Mutating a nanobody against a bacterial cupin

The target is a bacterial Cupin 2 conserved barrel domain-containing protein.

Target sequence: MAKMKYSKYFLHELPEEQRKKGFGRMPSMVAYTDNDIIEGSKYFSVMLMGEEATKGPGHGPHIHQDPELLVALGTDPSNPRDLGADMEMCMGPEMESHIITESTMIWVPAKFVHAPFRILKVRRPFLFIQCQYAPKLTETALKKLVSEELRDKMIFINADGKQKE

Starting nanobody, with both chains numbered sequentially: QVQLVESGGGLVQAGGSLRLSCAASGFTSSILVTYWYRQAPGKEREWVAAITSKEGNTRYADSVKGRFTISRDNAKNTVYLQMNSLKPEDTAVYYCNVTARPEGWFTKEYWGQGTQVTVSA

Every structure here is computed, and every binding outcome is inferred from those structures rather than measured.

1. Is predicted binding lower or higher after mutating the binder's Glu55 to Pro, Arg59 to Lys and Phe106 to Trp? Result: Lower, so the starting design remains the incumbent. In CDR2, Glu55 lies against target Ile99 and hydrogen-bonds to its backbone; proline does neither. Lys59 keeps arginine's salt bridge to target Asp82 but not to Glu102. In CDR3, Trp106 gives up contact with target Glu149 and Leu150. Any of these losses could contribute.

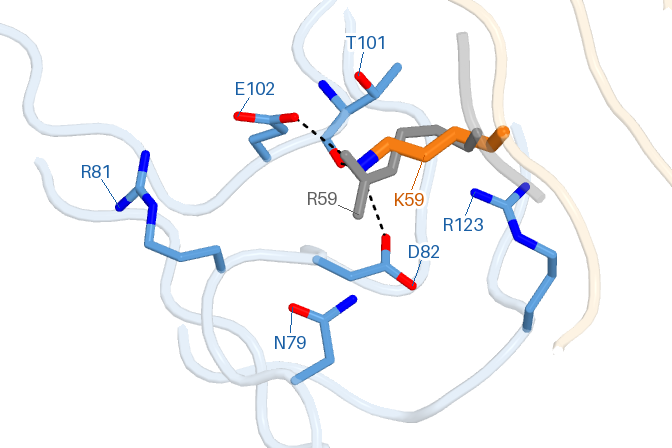
Arg59 to Lys near target Asp82, Thr101 and Glu102, with the old side chain gray, the new one orange and target residues blue. Here and below, any dashes link polar atoms that lie close in one sampled model; the discussion ignores those that don't recur across predictions.

2. Is mutating Tyr35 to Gln and Glu55 to Ala expected to be deleterious to binding? Result: Yes, severely, and the incumbent stays. Tyr35, in CDR1, hydrogen-bonds to target Asp86 and rests against it and Lys121. Glutamine lacks the ring, and alanine cannot make Glu55's side-chain hydrogen bond. The variant cannot be placed reliably, so its contacts are unknown.

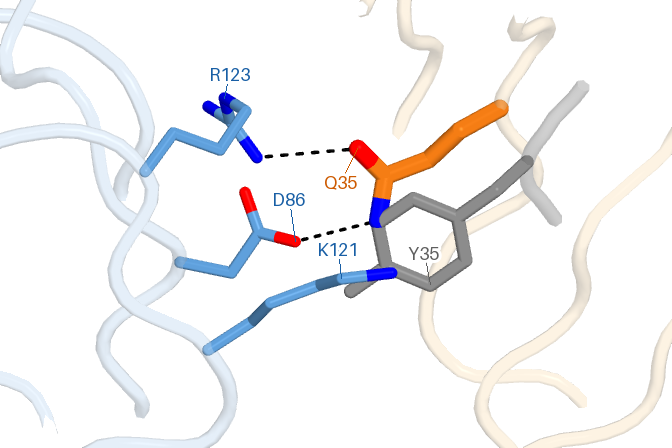
Tyr35 to Gln, with target Asp86, Lys121 and Arg123.

3. Going by predicted binding, would I regret ordering Trp105 to Met with Phe106 to Asp? Result: No, predicted binding improves, and this variant becomes the incumbent. In CDR3, Trp105 spreads across target Pro57, Cys90, Pro116, Arg118 and their neighbours, whereas methionine only grazes Leu150. Asp106 trades phenylalanine's broader contact for a salt bridge to target Arg118 while still meeting Leu150. Charge pairing may suit this patch better than aromatic bulk.

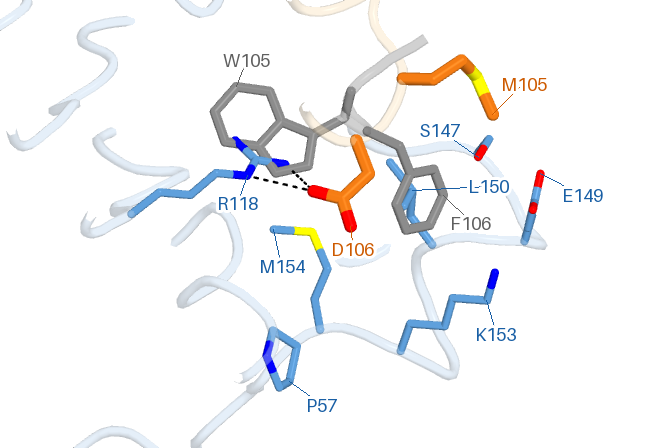
Trp105 to Met and Phe106 to Asp, with target Pro57, Arg118, Leu150 and Lys153.

4. Statement: Pro102 to Phe, Glu103 to Gln and Thr107 to Ile would impair predicted recognition of the target. True? Result: Not true; it improves, and all three CDR3 mutations enter the incumbent. Position 102 makes no lasting contact before or after. Gln103 brushes target Glu149, so dropping a negative charge may help. Ile107, like threonine, lies against target Arg118, but is more hydrophobic. Binder Arg59 switches from target Asp86 back to Asp82 and Glu102, while Asp106 loses its salt bridge. No single cause stands out.

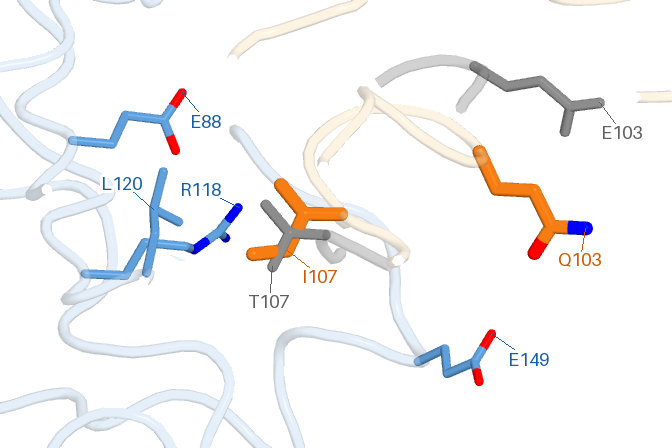
Thr107 to Ile and Glu103 to Gln, with target Arg118, Leu120 and Glu149.

5. A basic question: what do Leu32 to Met, Tyr35 to Asn and Thr52 to Ser do to predicted affinity? Result: They reduce it sharply, and the incumbent stands. Met32 in CDR1 and Ser52 in CDR2 both keep contact with target Ile99, and methionine also reaches Glu88 and Leu120. Asn35 still hydrogen-bonds to target Asp86 but loses the ring's packing, and the binder's framework Tyr37 loses its hydrogen bond to target Lys121. A hydrogen bond alone seems insufficient at position 35.

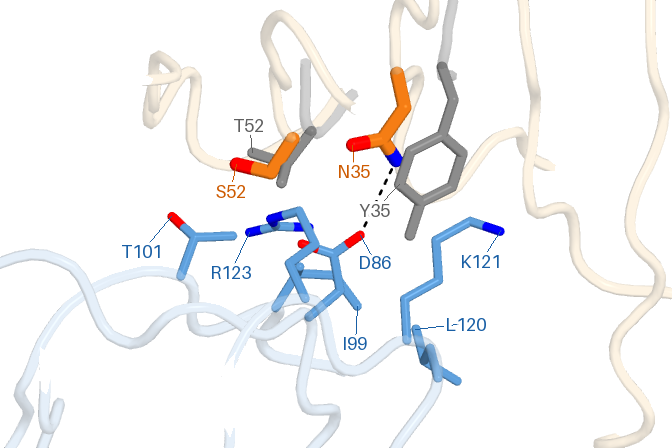
Tyr35 to Asn and Thr52 to Ser, with target Asp86, Ile99 and Lys121.

6. Is modelled binding lower or higher after Thr52 to Glu, Arg101 to Tyr and Gln103 to Asn? Result: Lower; the incumbent is kept. Tyr101, in CDR3, replaces a salt bridge to target Glu88 with a neutral hydrogen bond, and Asn103 gains a hydrogen bond to target Glu149. Glu52 still touches target Ile99, but binder Lys54 and Glu55 lose their bonds to the backbone of target Ser97 and Ile99. The larger, charged residue may unsettle CDR2.

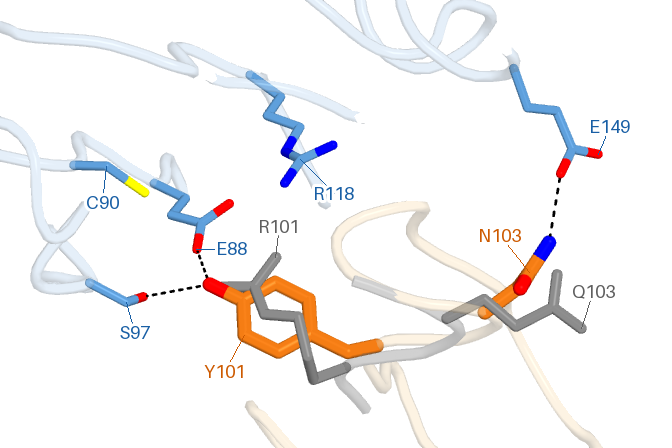
Arg101 to Tyr and Gln103 to Asn, with target Glu88, Arg118 and Glu149.

7. Are Tyr35 to Phe, Arg59 to Asn and Arg101 to Leu together deleterious to predicted binding? Result: Yes, strongly, and the incumbent holds. No trustworthy complex emerges. Phenylalanine lacks the hydroxyl that bonds to target Asp86, asparagine cannot form salt bridges with target Asp82 and Glu102, and leucine offers target Glu88 no charge. The damage cannot be divided among them.

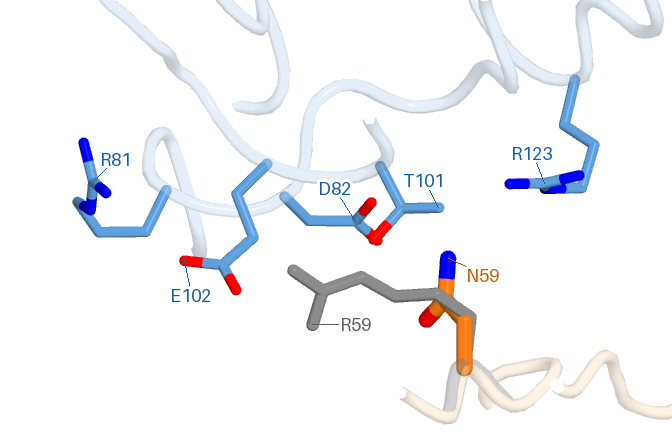
Arg59 to Asn, overlaid on the earlier design's binding position, with target Asp82, Thr101 and Glu102.

8. Would the predictions make me regret ordering Leu32 to Ile, Glu55 to Arg and Glu109 to Gln? Result: Probably; predicted binding worsens, and the incumbent stays. Ile32 preserves contact with target Ile99. Arg55 leaves that residue for a salt bridge to target Glu102, while binder Arg59 loses its bonds to target Asp82 and Thr101, perhaps because the arginines compete. In CDR3, Gln109 reduces the salt bridge with target Lys121 to a hydrogen bond.

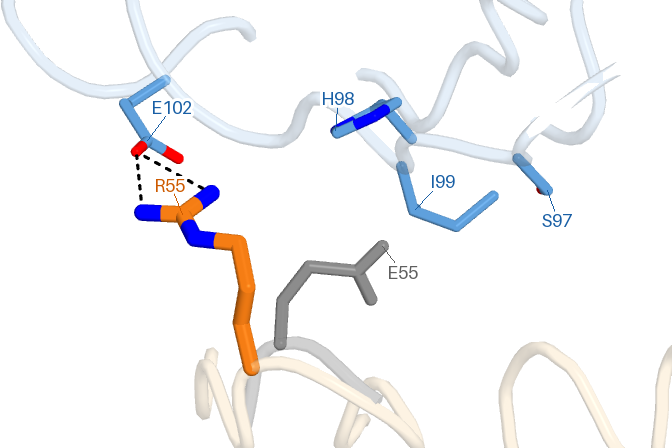
Glu55 to Arg, with target Ser97, Ile99 and Glu102.

9. Statement: Tyr35 to Ala, Arg101 to Ser and Ile107 to Pro would impair modelled recognition. True? Result: True, and badly, so none is adopted. The binder's position becomes uncertain. Alanine and serine are too short to reproduce the old contacts with target Asp86, Lys121 and Glu88. Proline may also distort CDR3 where isoleucine meets target Arg118.

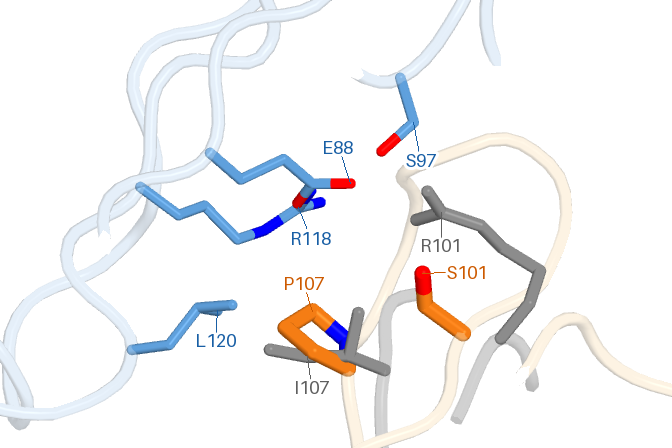
Ile107 to Pro and Arg101 to Ser, with target Glu88, Arg118 and Leu120.

10. What do Tyr35 to Arg, Asn57 to Arg and Asp106 to Trp do to computed affinity? Result: They reduce it greatly, leaving the incumbent in place. Without a dependable complex, only chemistry suggests why. Arg35 could pair with target Asp86 but would bring positive charge near target Lys121. Bulk is also added at position 57 in CDR2, which only skims target Ile99, Thr101 and Glu102, and at 106, beside target Leu150.

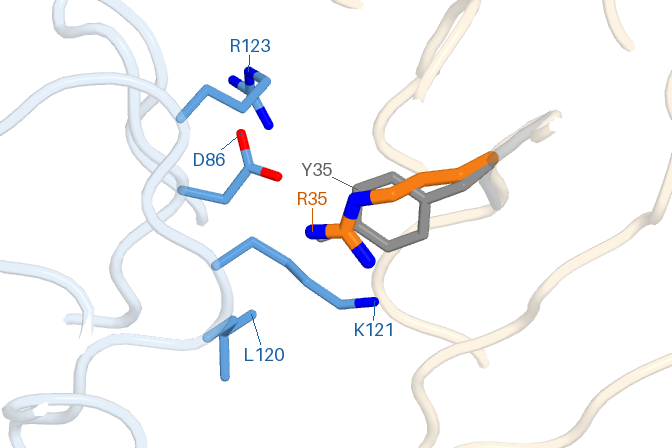
Tyr35 to Arg, superimposed on the earlier design's placement, with target Asp86, Lys121 and Arg123.

11. Is predicted binding lower or higher after Glu55 to Asp and Met105 to Trp? Result: Lower, and the incumbent remains. The shorter Asp55 loses the backbone hydrogen bond to target Ile99. The incumbent's Met105 now sits against target Met95 and Pro116, its backbone bonded to Arg118. Tryptophan covers more surface but loses that bond, and binder Leu32, Val33 and Thr99 let go of target Ile99 and Leu120. Its bulk may shift the binder.

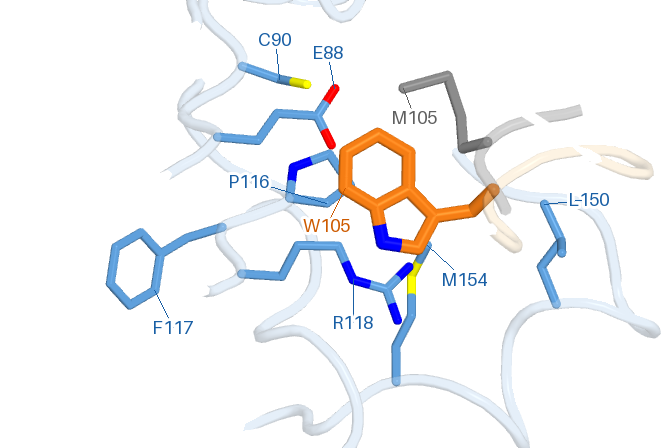
Met105 to Trp, with target Cys90, Pro116, Arg118 and Leu150.

12. Is the combination of Leu32 to Val, Val33 to Ile and Glu55 to Gly predicted to be deleterious? Result: Yes, very; the incumbent is unchanged. All three original residues touch target Ile99, but afterwards only Val32 does. Ile33 meets target Asp86 instead, and Gly55 has no side chain to offer. Binder Thr99 also leaves target Leu120. Stripping cover from these hydrophobic residues plausibly explains the drop.

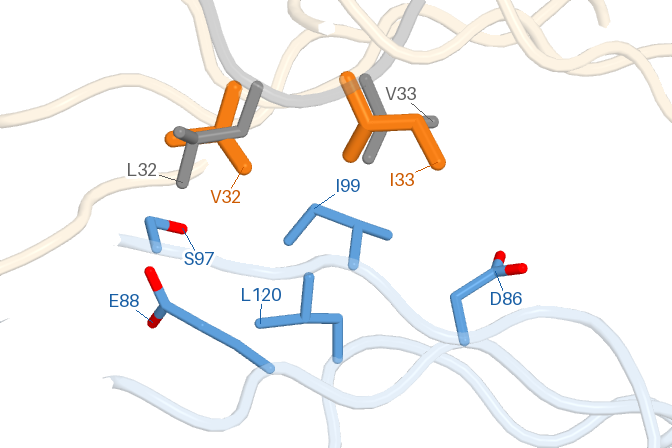
Val33 to Ile and Leu32 to Val, with target Asp86, Ile99 and Leu120.

13. On predicted binding, would I regret ordering Glu55 to Asp with Thr99 to Val? Result: Not really; the prediction is about the same, and the incumbent stays. Asp55 loses hold of target Ile99, while Val99 in CDR3 keeps threonine's contact with target Leu120. Since Asp55 also appears in variant 11, tryptophan is the likelier cause of that decline, although valine may be offsetting a cost here.

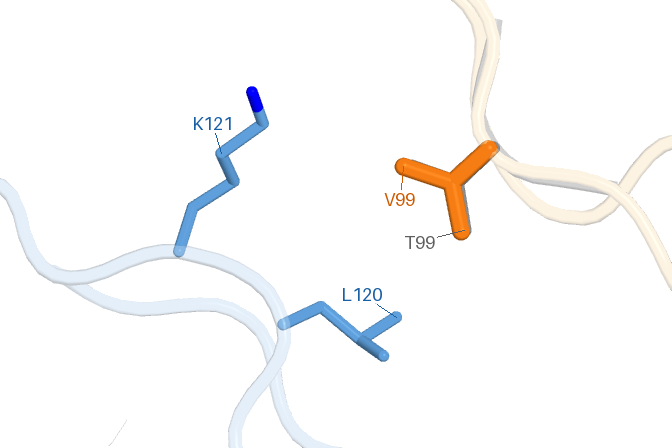
Thr99 to Val, with target Leu120 and Lys121.

14. Statement: Asn57 to Ser, Thr99 to Val and Ala100 to Ser would impair predicted recognition. True? Result: Not true; it improves, making this variant the incumbent. Ser57 only brushes target Thr101, and position 100 in CDR3 makes no lasting contact either way. Val99 swaps a hydroxyl for a methyl beside target Leu120, a plausible hydrophobic match, this time with Glu55 intact. The contacts change too little to explain the gain.

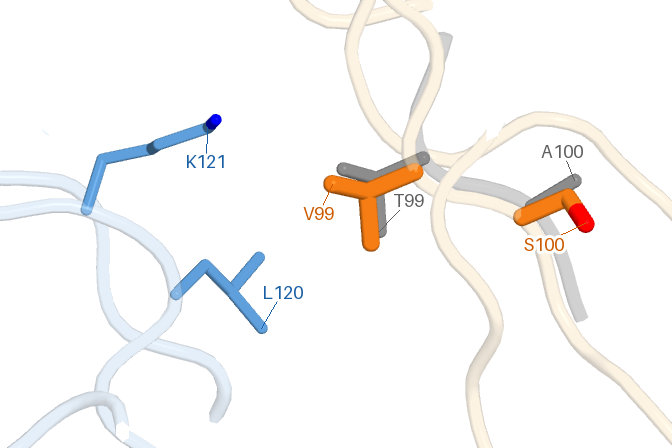
Thr99 to Val and Ala100 to Ser, with target Leu120 and Lys121.

15. What do Ser30 to Asn, Lys54 to Asn and Glu55 to Gly do to expected affinity? Result: They reduce it, so the incumbent is retained. Position 30 in CDR1 has no consistent target contact, and either residue at 54 merely grazes target Ser97. The clear change is that Gly55 gives up both the packing and the hydrogen bond at target Ile99, making it the likeliest cause.

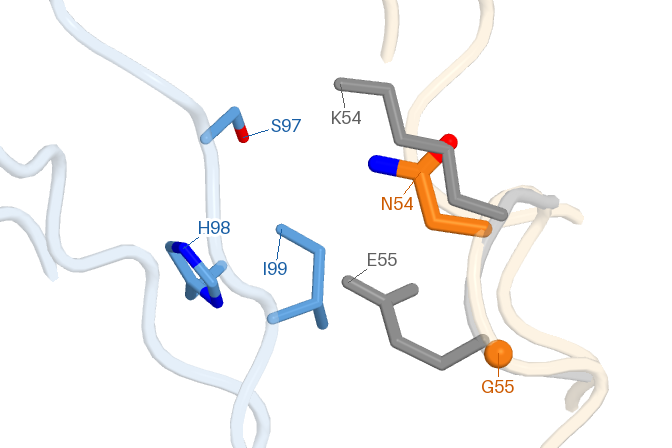
Glu55 to Gly and Lys54 to Asn, with target Ser97, His98 and Ile99.

16. Is computed binding lower or higher after Lys54 to Tyr and Arg59 to Thr? Result: Lower, and the incumbent stands. Short, neutral Thr59 loses the salt bridges to target Asp82 and Glu102 and the hydrogen bond to the backbone of Thr101. Tyr54 finds no stable partner, and neighbouring Glu55 releases target Ile99. Much of CDR2's modelled hold is gone.

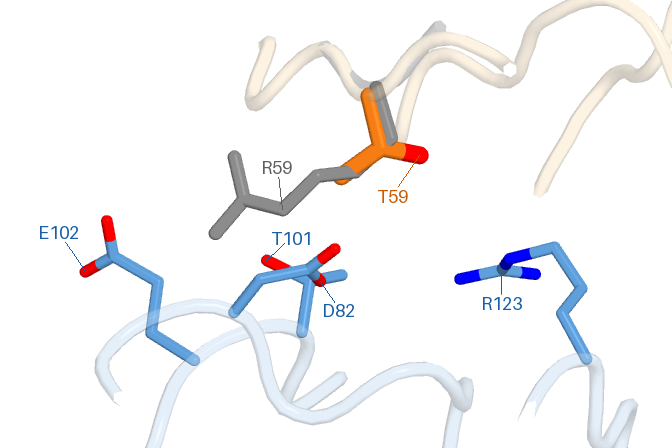
Arg59 to Thr, with target Asp82, Thr101 and Glu102.

The best design is variant 14, which combines the mutations of variants 3, 4 and 14. It is predicted to bind far better than the start, with a confidently modelled interface.

Final sequence: QVQLVESGGGLVQAGGSLRLSCAASGFTSSILVTYWYRQAPGKEREWVAAITSKEGSTRYADSVKGRFTISRDNAKNTVYLQMNSLKPEDTAVYYCNVVSRFQGMDIKEYWGQGTQVTVSA

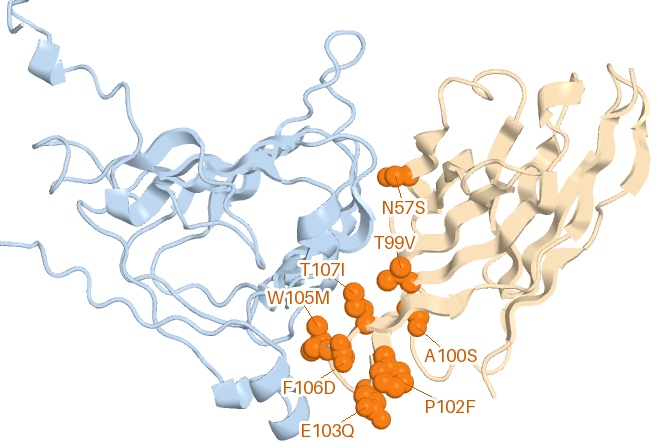
The final complex, with the target pale blue, the binder pale orange and the side chains that differ from the start as orange spheres.

What does this target want from a binder? The predictions favor tyrosine at binder position 35, offering a ring and a hydroxyl at target Asp86 and Lys121. Every variant replacing it fares far worse, though each carries other mutations too. Binder Tyr37, Asn97 and Glu109 also bond to target Lys121, and framework Trp47 rests against target Arg123.

They favor covering target Ile99 with binder Leu32, Val33, Thr52 and Glu55, the last long enough to hydrogen-bond to its backbone, and meeting target Leu120 with a small nonpolar residue such as Val99. Acidic sites are matched by arginines: binder Arg59 for target Asp82 and Glu102, and binder Arg101 for target Glu88. Around target Arg118, the favored CDR3 has flexible Met105, hydrophobic Ile107 and acidic Asp106, which pairs with target Arg118 and Lys153 in the final model.

The predictions discourage replacing Tyr35, neutralizing either arginine, putting glycine, proline or positive charge at 55, and placing large aromatics at 105 and 106. Since no mutation is tested alone, these preferences remain inferences from combinations.